# Mutating an antibody Fv against a DUF6522 family protein

The target is a DUF6522 family protein from Lichenihabitans.

Target sequence: MKVERGPDGDYLIDPAMLAAKFGLPLERFRQKNRIGQVTSLVEAGEGDDAGTHRLTVRCGRQVWRAVIDDQHVILQDEMIG

Starting Fv, with heavy (H:) and light (L:) chains each numbered sequentially: VH: QVQLVQSGAEVKKPGSSVKVSCKASGGTVSNQAVSWVRQAPGQGLEWMGWILPGLRKDNYAQKFQGRVIITADESSNTAYMELNSLKSEDTAVYYCAKDQYPESEFFRISSGVILDIWGQGTMVTVSS VL: DIVLTQTPLSLPVSLGDQASISCRSSQSLLHLDGNNYVHWYLQKPGQSPKLLIYKASNRASGVPDRFSGSGSGTDFTLKISRVEAEDLGVYFCSQGPSPKLITFGAGTKLELK

The two are predicted to dock like this:
């Protein structure tokens, strides 16, 4: 699974994939995002993890976390909560 | 449009504390980082720290570590900056600032904090 | 810590002049994601700063095309092709995110001769 880079260098993710990870219909996930109930962050890896990035997305009590490589391939992901 | 409205000016004595509020409207405080930046009279901008309430993350500039506490109350849609042990050199305008989160057909995860939206500023004067 | 050095600190101009402001970083601001994390702000007297340019060369919404940003790595430039009265004020460059910090340059005052 691969994420895309937007023109500004932000990471772009298919919202249907994220909705499935959260167990939500796509339209419900889009609604939550529209009203600011979805929070996300990208963090660069440090030290031994240099060259990777961690993506974190929270919706409600659940958190999706993924590690991506320099080719933007998801190396691993997990749901927390 | 997202707006940030800060609490009013304050006059403080050395050694006291100040807590400045930053209320968001037209958007939420929770889903993007809120930064605090100060500017002493006639001086440049100095970043103090940020909070990302939706992920319960924060980060502080080393200069302010131990003296500043940045918090948020998601229910009132308000971020706060508390600066303790005030000194005369803390006399400044204090700004809150955040990135705007535009709607998009893709889910975007920002790789940076860009200070697009600024509060009006809160003058804090520390004098004996 | 990353230090941003702006030059000049004061830039006297006449209306209609071209203006160029430099920001030099003590460390490369080119991130592994291919972005240069340099941003430019204008602060007019009595106002909050306003974002002009983000990630070196991207104009913020509503910013006129007479403003342009360029550079890579450690050396960055803001250019104004024709200075107007509304452009007067103090210009700040900033870097961020570095891994954990945002910093600002000392500012460049654009003022009439």
């Amino acid at each position: 699974m691969k994420v895309e880079r937007g023109p500004d260098g932000d990471y772009l993710i298919d919202p249907a994939m994220l909705a499935a990870k959260f167990g939500l219909p796509l339209e419900r996930f889009r609604q939550k995002n529209r009203i600011g109930q979805v929070t996300s962050l990208v963090e660069a890896g440090e030290g031994d993890d240099a060259g990777t990035h961690r993506l974190t997305v929270r919706c409600g009590r659940q958190v999706w976390r993924a590690v991506i490589d320099d080719q933007h391939v998801i190396l691993q992901d997990e749901m927390i909560g | 449009q997202v707006q940030l409205v800060q609490s009013g000016a304050e006059v403080k004595k050395p050694g006291s504390s100040v807590k400045v509020s930053c209320k968001a409207s037209g958007g939420t405080v929770s889903n993007q980082a809120v930064s605090w930046v100060r500017q002493a009279p006639g001086q440049g901008l100095e970043w103090m720290g940020w909070i990302l309430p939706g992920l319960r993350k924060d980060n502080y500039a080393q200069k302010f570590q131990g003296r500043v506490i940045i918090t948020a109350d998601e229910s009132s849609n308000t971020a706060y900056m508390e600066l303790n042990s005030l000194k005369s050199e803390d006399t400044a305008v204090y700004y809150c600032a955040k990135d705007q989160y535009p709607e998009s057909e893709f889910f975007r995860i920002s790789s940076g904090v860009i200070l697009d939206i600024w509060g009006q500023g809160t003058m804090v004067t520390v004098s004996s | 810590d990353i230090v941003l050095t702006q030059t000049p600190l004061s830039l006297p101009v006449s209306l209609g002049d071209q203006a160029s402001i430099s920001c030099r970083s003590s460390q490369s601001l080119l991130h592994l994601d291919g972005n240069n994390y340099v941003h430019w702000y204008l602060q007019k007297p009595g106002q909050s700063p306003k974002l002009l340019i983000y990630k070196a060369s991207n104009r913020a919404s509503g910013v006129p095309d007479r403003f342009s940003g360029s550079g890579s790595g450690t050396d960055f430039t803001l250019k104004i092709s024709r200075v107007e009265a509304e452009d007067l004020g103090v210009y700040f460059c900033s870097q961020g995110p570095s891994p954990k910090l945002i910093t600002f340059g000392a500012g460049t005052k654009l003022e009439l001769k």

All structures and binding effects here are computed predictions, not measurements.

## Design 1: H:Ser111→Leu/L:Gly34→Ala

H:Ser111→Leu/L:Gly34→Ala probably leaves the modelled antibody binding less tightly. In CDR-H3, the backbone of H:Ser111 hydrogen-bonds to target Asp10. Leucine gives up that bond and rests against target Val42 and His53, while H:Ser110 takes over bonding to Asp10. L:Ala34 only grazes target Arg5. The added hydrophobic contact may be poor compensation for disturbing a polar site. The starting design remains the baseline.

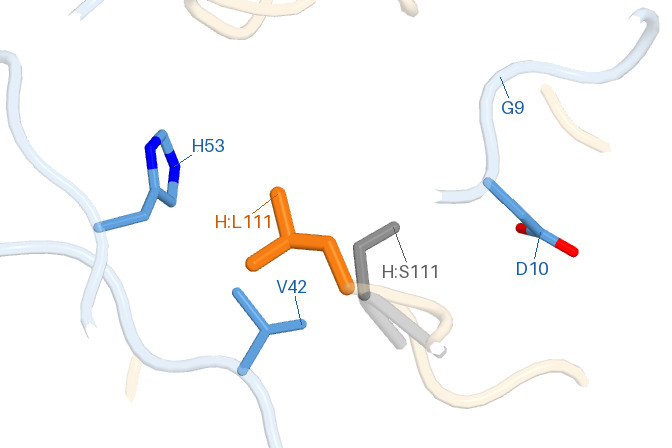
H:Ser111→Leu beside target Asp10, Val42 and His53, with the old side chain gray, the new one orange and target residues blue. In every panel, a dashed line is a polar contact in that particular model; the text follows the consensus of the predictions, so the two can differ.

## Design 2: H:Gly54→Phe/H:Arg56→Ser/H:Ser110→Asn

Per the model, H:Gly54→Phe/H:Arg56→Ser/H:Ser110→Asn probably lowers affinity sharply. In the baseline's CDR-H2, the H:Gly54 backbone bonds to target Arg58, and H:Arg56 sits near that same positive charge. H:Ser110 brushes target Asp10 and Val42. The variant cannot be placed reliably, so it is only a guess that phenylalanine's bulk outweighs any relief from charge repulsion.

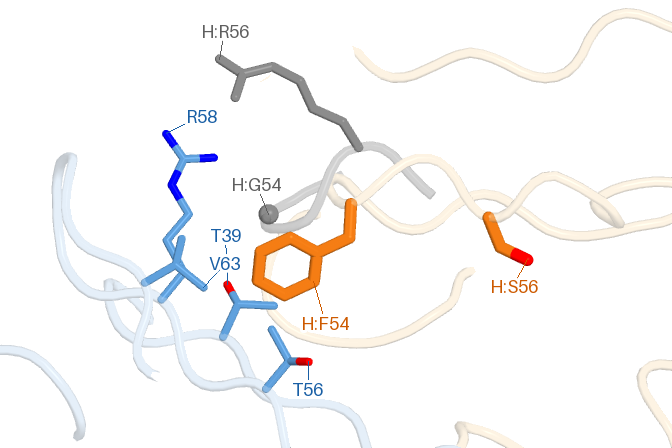
H:Gly54→Phe/H:Arg56→Ser laid onto the baseline pose, near target Thr39, Thr56 and Arg58.

## Design 3: H:Asn31→Thr/H:Leu55→Ser/H:Ser104→Gly/H:Phe107→Leu

The predicted interface after H:Asn31→Thr/H:Leu55→Ser/H:Ser104→Gly/H:Phe107→Leu is plausibly far less stable. In the baseline, H:Phe107 fills a largely hydrophobic pocket that includes target Ile13, Leu18, Phe29, Val38 and Val57. H:Leu55 lies across target Thr39, Leu41, Thr56 and Arg58. Shrinking both likely sacrifices buried surface, although no dependable structure emerges to show it.

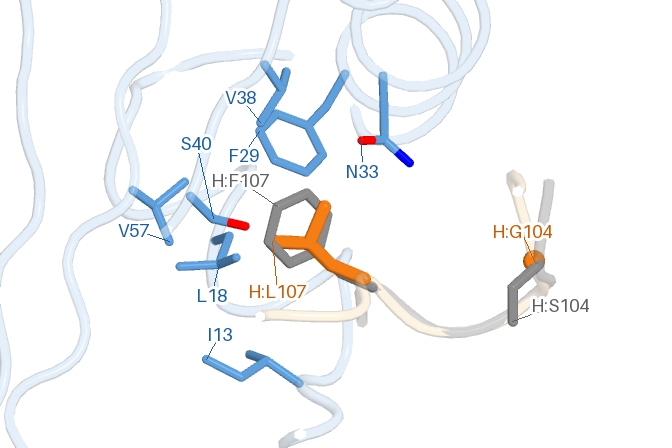
H:Phe107→Leu/H:Ser104→Gly with target Ile13, Leu18, Phe29 and Val38.

## Design 4: H:Gly112→Ser/L:His31→Tyr

Predicted binding strength for H:Gly112→Ser/L:His31→Tyr seems higher than for the baseline. Neither new residue holds a steady contact, and the packing of L:His31 against target His53 disappears. Elsewhere, the H:Ser111 side chain gains a hydrogen bond to target Asp10, and L:Asn35 gains one to the backbone of target Gly9. The benefit may therefore come indirectly, through loop positioning. Both mutations enter the baseline.

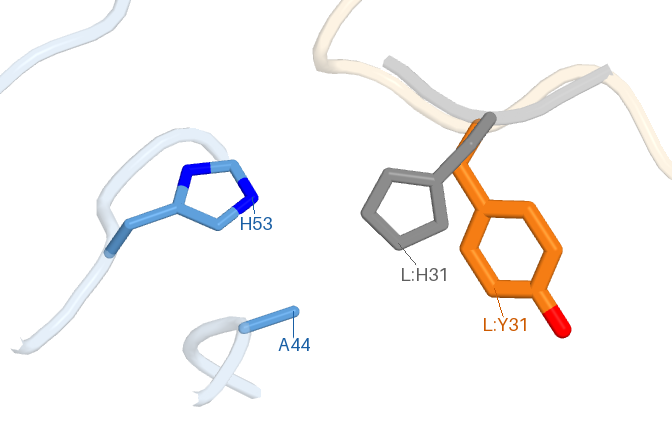
L:His31→Tyr near target Ala44 and His53.

## Design 5: H:Asn31→Phe/H:Lys57→Arg/H:Phe106→Tyr/H:Ile109→Val

H:Asn31→Phe/H:Lys57→Arg/H:Phe106→Tyr/H:Ile109→Val is expected to leave the antibody binding much less tightly. H:Val109 keeps the backbone bond to target Tyr11 but, one carbon shorter, no longer reaches target Leu55. H:Phe31 just skims target Gly36, where asparagine sat against both Gly36 and Thr39. H:Arg57 preserves the salt bridge to target Glu43, and H:Tyr106 still meets target Leu12, so suspicion falls mainly on the other two mutations.

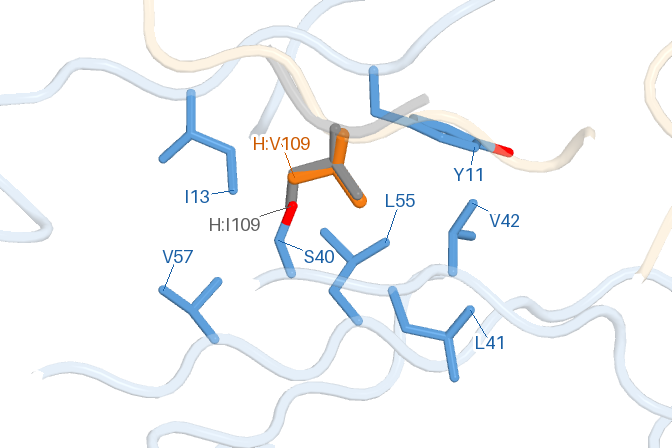
H:Ile109→Val among target Tyr11, Ile13, Val42 and Leu55.

## Design 6: H:Phe106→Tyr/L:Asp33→Gly

Per the model, H:Phe106→Tyr/L:Asp33→Gly probably leaves affinity about unchanged. Either aromatic ring can lie against target Leu12. In CDR-L1, glycine loses the aspartate's backbone bond to target Arg5 and its contact with target His53, but L:Tyr37 picks up a bond to Arg5, possibly compensating. Neither mutation is kept.

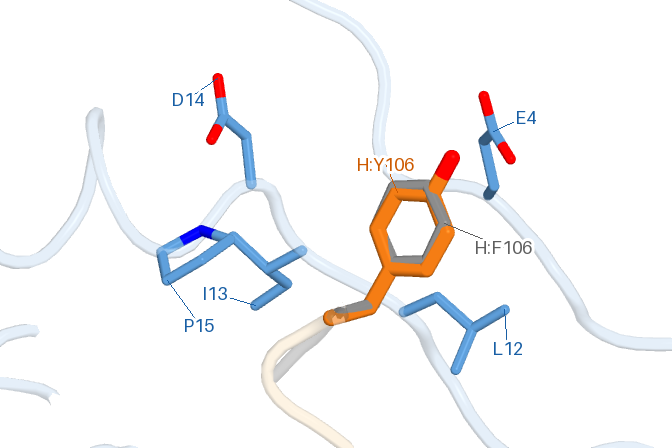
H:Phe106→Tyr beside target Leu12, Ile13 and Pro15.

## Design 7: H:Asn31→Ser/H:Tyr101→Asn/H:Ser111→Leu/L:Asn58→Lys

The modelled interface after H:Asn31→Ser/H:Tyr101→Asn/H:Ser111→Leu/L:Asn58→Lys is plausibly much less stable. H:Tyr101 both leans on and hydrogen-bonds to target Asn33, and the shorter asparagine does neither. H:Leu111 trades serine's bonds to target Asp10 for contact with target Tyr11 and Val42, while H:Ser31 loses target Thr39. A new salt bridge from L:Lys58 to target Asp8 apparently cannot cover these losses.

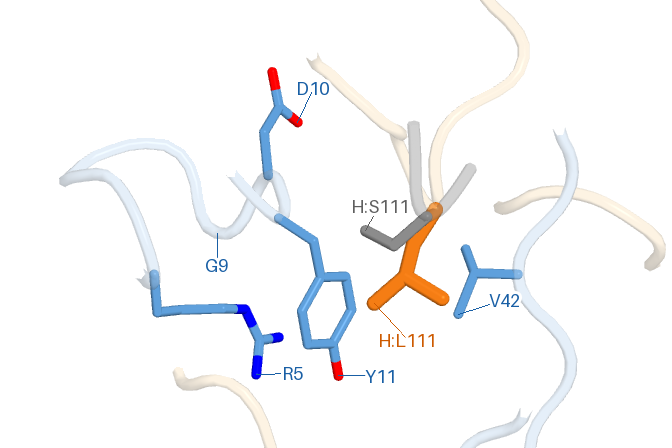
H:Ser111→Leu with target Asp10, Tyr11 and Val42.

## Design 8: H:Asn31→Phe/L:Ser98→Gly

Computed binding strength for H:Asn31→Phe/L:Ser98→Gly seems far lower than for the baseline. H:Phe31 touches target Gly36 but not Thr39, and L:Gly98 loses a faint contact with target Leu41 and Val42. The hydrogen bonds gained in design 4 also vanish. Together with design 5, this suggests that a large ring fits poorly at this CDR-H1 position, though neither design isolates it.

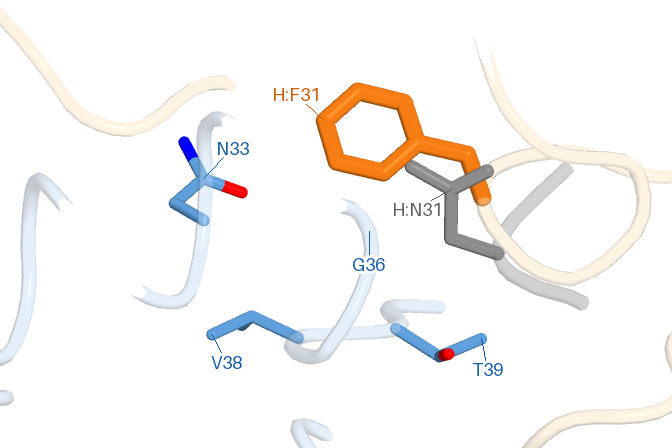
H:Asn31→Phe near target Gly36, Val38 and Thr39.

## Design 9: H:Tyr101→Arg/H:Ser111→Leu/L:Asn58→Lys

H:Tyr101→Arg/H:Ser111→Leu/L:Asn58→Lys probably leaves the modelled antibody binding far less tightly. H:Arg101 abandons target Asn33 for a salt bridge with target Asp10, to which H:Leu111 again fails to bond. L:Lys58 only brushes target Pro7 and Asp8. Adding positive charge near this acidic loop seems no substitute for the original tyrosine and serine contacts.

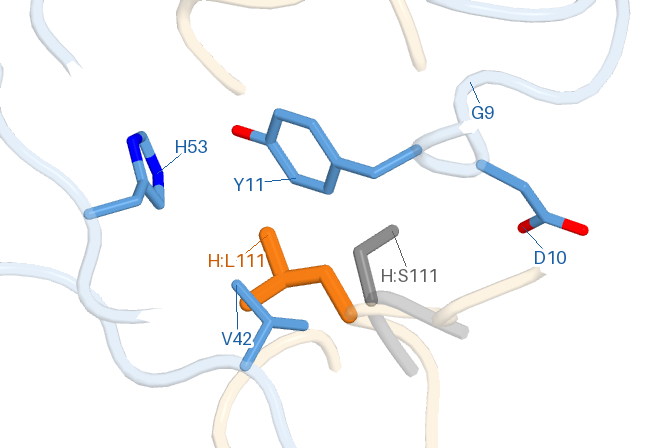
H:Ser111→Leu near target Gly9, Asp10 and Val42.

## Design 10: H:Leu52→His/H:Gly54→His/H:Phe107→His/L:Asp33→Trp

Per the model, H:Leu52→His/H:Gly54→His/H:Phe107→His/L:Asp33→Trp probably lowers affinity greatly. Polar histidines replace the leucine that covers target Thr39 and Leu41 and the phenylalanine in the hydrophobic pocket. The other mutations add bulk beside target Arg58 and Arg5. Any of these could be harmful, and the variant's placement is too uncertain to separate them.

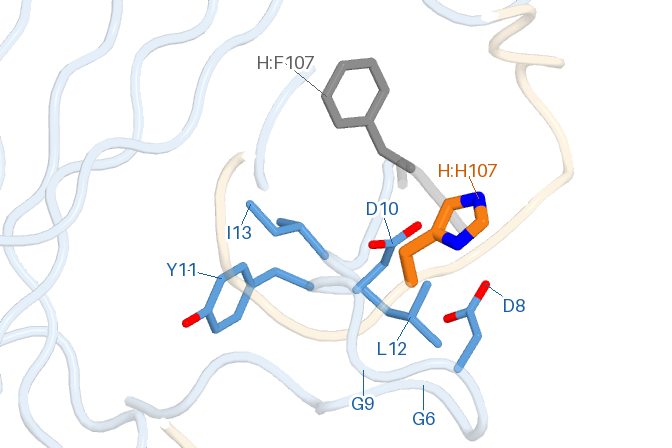
H:Phe107→His laid onto the baseline pose, with target Tyr11, Leu12 and Ile13.

## Design 11: H:Ser104→Gly/L:Leu32→Glu/L:Pro99→Asn

The predicted interface after H:Ser104→Gly/L:Leu32→Glu/L:Pro99→Asn is plausibly about as stable as before. Glancing contacts become hydrogen bonds, from the H:Gly104 backbone to target Arg30 and from L:Glu32 to the backbone of target Gly51. L:Asn99 rests on target Glu43, as proline did. New hydrogen bonds often gain little because they replace bonds to water, which may be the case here. The baseline stays.

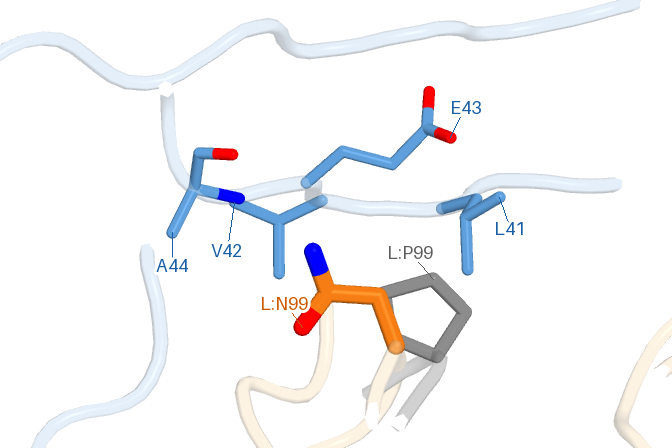
L:Pro99→Asn beside target Val42, Glu43 and Ala44.

## Design 12: H:Asn31→Ser/H:Tyr101→Asn

Predicted binding strength for H:Asn31→Ser/H:Tyr101→Asn seems lower than for the baseline. H:Ser31 keeps target Gly36 but loses Thr39, and H:Asn101 has none of tyrosine's hold on target Asn33. Light-chain bonds to target Arg5 and Gly9 also go. The missing ring is one reasonable explanation. The drop is milder than in design 7, suggesting that H:Ser111→Leu/L:Asn58→Lys adds to the harm there.

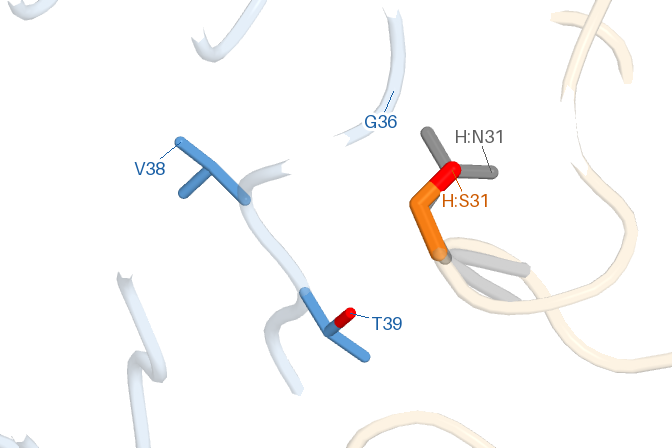
H:Asn31→Ser near target Gly36, Val38 and Thr39.

## Design 13: H:Asn31→Ser/H:Ser111→Leu/L:Gly34→Ala

H:Asn31→Ser/H:Ser111→Leu/L:Gly34→Ala is expected to leave the antibody binding much less tightly. H:Ser31 loses target Thr39, although the H:Ser30 backbone now bonds to it, and L:Ala34 makes no lasting contact. H:Leu111 once more exchanges bonds to target Asp10 for contact with target Val42. That recurring exchange is the likeliest cause.

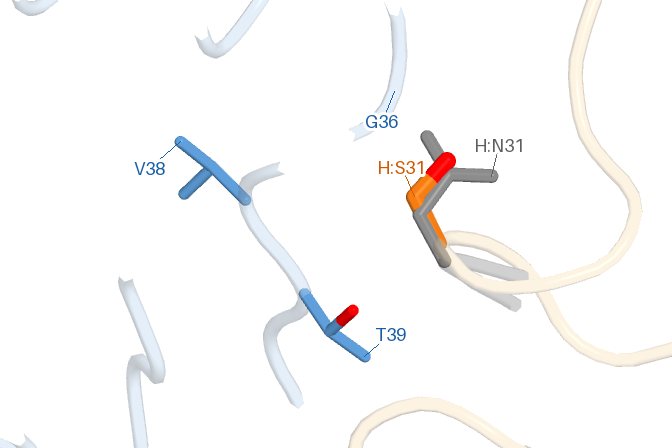
H:Asn31→Ser with target Gly36, Val38 and Thr39.

## Design 14: H:Phe106→Tyr/H:Ser111→Leu/L:Pro99→Asn

Per the model, H:Phe106→Tyr/H:Ser111→Leu/L:Pro99→Asn probably lowers affinity. H:Tyr106 stays on target Leu12, and L:Asn99 adds a bond to the backbone of target Ala44. H:Leu111 leaves target Asp10 for Val42 and Glu43, and H:Ile109 slips off target Leu55. Since the other two mutations appear in neutral designs, leucine is again the main suspect.

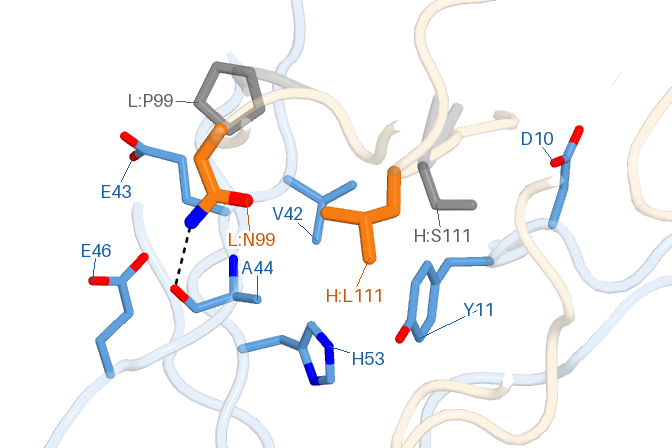
H:Ser111→Leu/L:Pro99→Asn with target Asp10, Val42, Glu43 and Ala44.

## Design 15: H:Gly54→Trp/H:Phe107→Thr/L:Pro99→Phe

The computed interface after H:Gly54→Trp/H:Phe107→Thr/L:Pro99→Phe is plausibly far less stable. Threonine is presumably too small and polar for the pocket that H:Phe107 fills. Large rings also replace compact residues beside target Arg58 and Glu43. With no trustworthy bound structure for the variant, this reasoning rests on the old contacts alone.

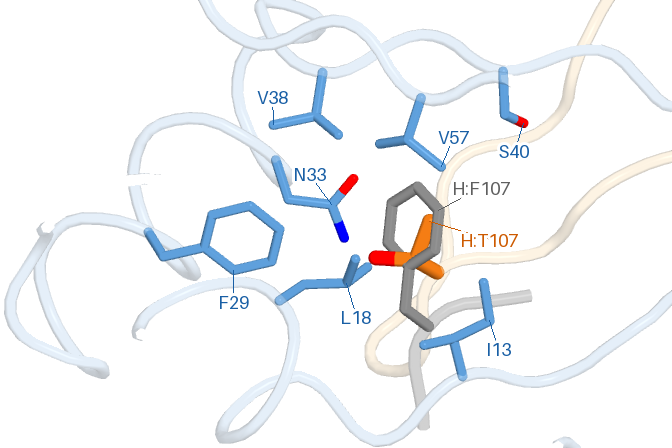
H:Phe107→Thr among target Ile13, Leu18, Phe29 and Val57.

## Design 16: H:Glu105→Pro/H:Phe106→Tyr/L:Leu32→Glu/L:Ala56→Val

Modelled binding strength for H:Glu105→Pro/H:Phe106→Tyr/L:Leu32→Glu/L:Ala56→Val seems higher than for the baseline. Like their predecessors, H:Pro105 grazes target Pro15 and Arg30 and H:Tyr106 lies on target Leu12. L:Glu32 and L:Val56 have no stable contact. L:Tyr37 replaces the L:Asp33 backbone in bonding to target Arg5. These contacts do not explain the gain, though proline may stiffen CDR-H3 close to H:Phe107. All four mutations join the baseline.

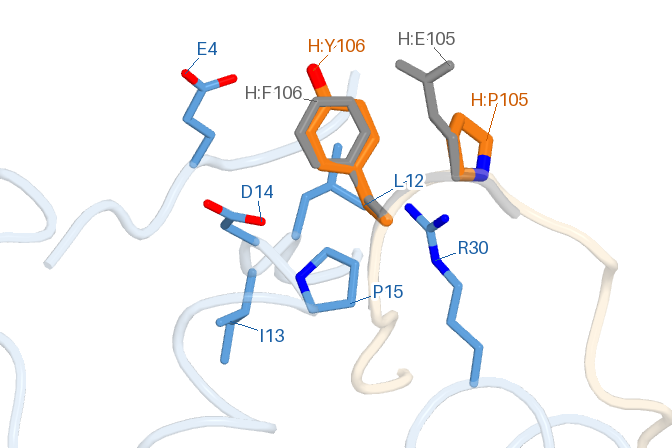
H:Glu105→Pro/H:Phe106→Tyr near target Leu12, Pro15 and Arg30.

## Design 17: H:Asn31→Ser/H:Gly54→Ala

H:Asn31→Ser/H:Gly54→Ala probably leaves the modelled antibody binding far less tightly. The local contacts do not show why: H:Ser31 gains hydrogen bonds to target Gly36 and Thr39, and H:Ala54 touches Thr39 while keeping the backbone bond to target Arg58. However, H:Leu55 loses target Ser40, and H:Tyr101 stops packing against target Asn33. Glycine permits backbone angles that alanine resists, so even a methyl group may strain CDR-H2.

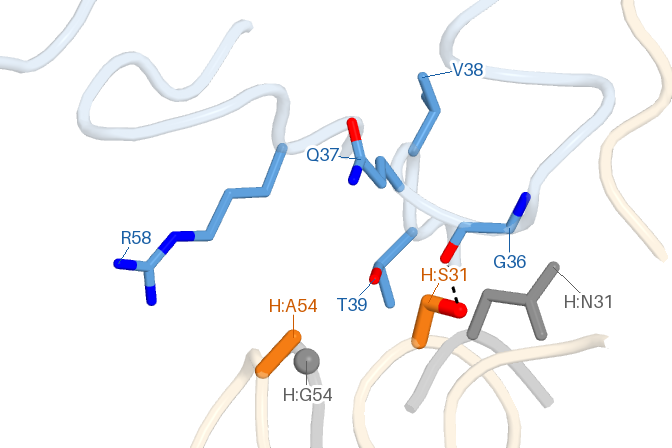
H:Asn31→Ser/H:Gly54→Ala with target Gly36, Thr39 and Arg58.

## Design 18: H:Asn31→Ser/H:Pro102→Glu/L:Gly34→Ala

Per the model, H:Asn31→Ser/H:Pro102→Glu/L:Gly34→Ala probably boosts affinity. H:Ser31 sits against target Gly36 as asparagine did, and neither H:Glu102 nor L:Ala34 engages the target steadily. The new contacts are at target Arg34, which gains packing from H:Tyr101 and a salt bridge from H:Glu103. Replacing the proline between them may let both reach it. Serine appears acceptable at H:31, which points to H:Gly54→Ala as the problem in design 17. All three mutations are kept.

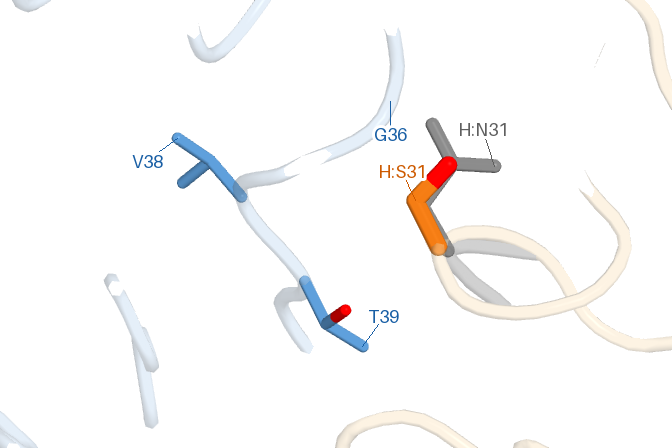
H:Asn31→Ser beside target Gly36, Val38 and Thr39.

## The final design

Design 18 is the best overall, with predicted binding far stronger than at the start. It accumulates H:Asn31→Ser/H:Pro102→Glu/H:Glu105→Pro/H:Phe106→Tyr/H:Gly112→Ser and L:His31→Tyr/L:Leu32→Glu/L:Gly34→Ala/L:Ala56→Val.

Final sequence: VH: QVQLVQSGAEVKKPGSSVKVSCKASGGTVSSQAVSWVRQAPGQGLEWMGWILPGLRKDNYAQKFQGRVIITADESSNTAYMELNSLKSEDTAVYYCAKDQYEESPYFRISSSVILDIWGQGTMVTVSS VL: DIVLTQTPLSLPVSLGDQASISCRSSQSLLYEDANNYVHWYLQKPGQSPKLLIYKVSNRASGVPDRFSGSGSGTDFTLKISRVEAEDLGVYFCSQGPSPKLITFGAGTKLELK

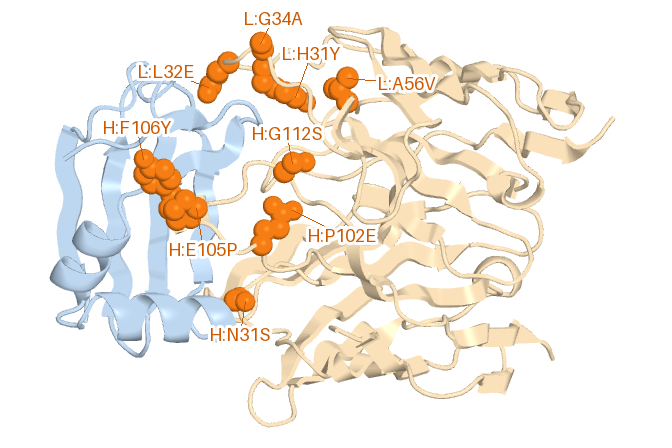
The final complex, with the target pale blue, the antibody pale orange and side chains that differ from the start as orange spheres.

## What this target wants from a binder

The predictions favor a CDR-H3 that pairs with a target strand and buries hydrophobic side chains beside it. H:Phe107 and H:Ile109 bond backbone to backbone with target Ile13 and Tyr11. The first appears to need a large nonpolar ring for the pocket around target Leu18 and Phe29, and the second enough length to reach target Leu55. At H:106, either phenylalanine or tyrosine suits target Leu12.

Around that core, they favor matched polar partners. H:Arg108 and L:Lys55 form salt bridges with target Asp8 and Asp10, and the small H:Ser111 hydrogen-bonds to Asp10. H:Tyr101 and H:Glu103 engage the target helix at Asn33 and Arg34, while L:Asp33, which seems replaceable, and L:Tyr37 meet target Arg5. In CDR-H2, the favored arrangement keeps H:Gly54 beside target Arg58, H:Leu52 and H:Leu55 against the target's strands, and H:Lys57 paired with target Glu43.

The predictions argue against replacing H:Gly54, H:Tyr101 or H:Phe107, and against leucine at H:111 or phenylalanine at H:31, although each of these is inferred from combined mutations. They favor keeping the core intact and varying nearby loop positions that have little direct contact with the target.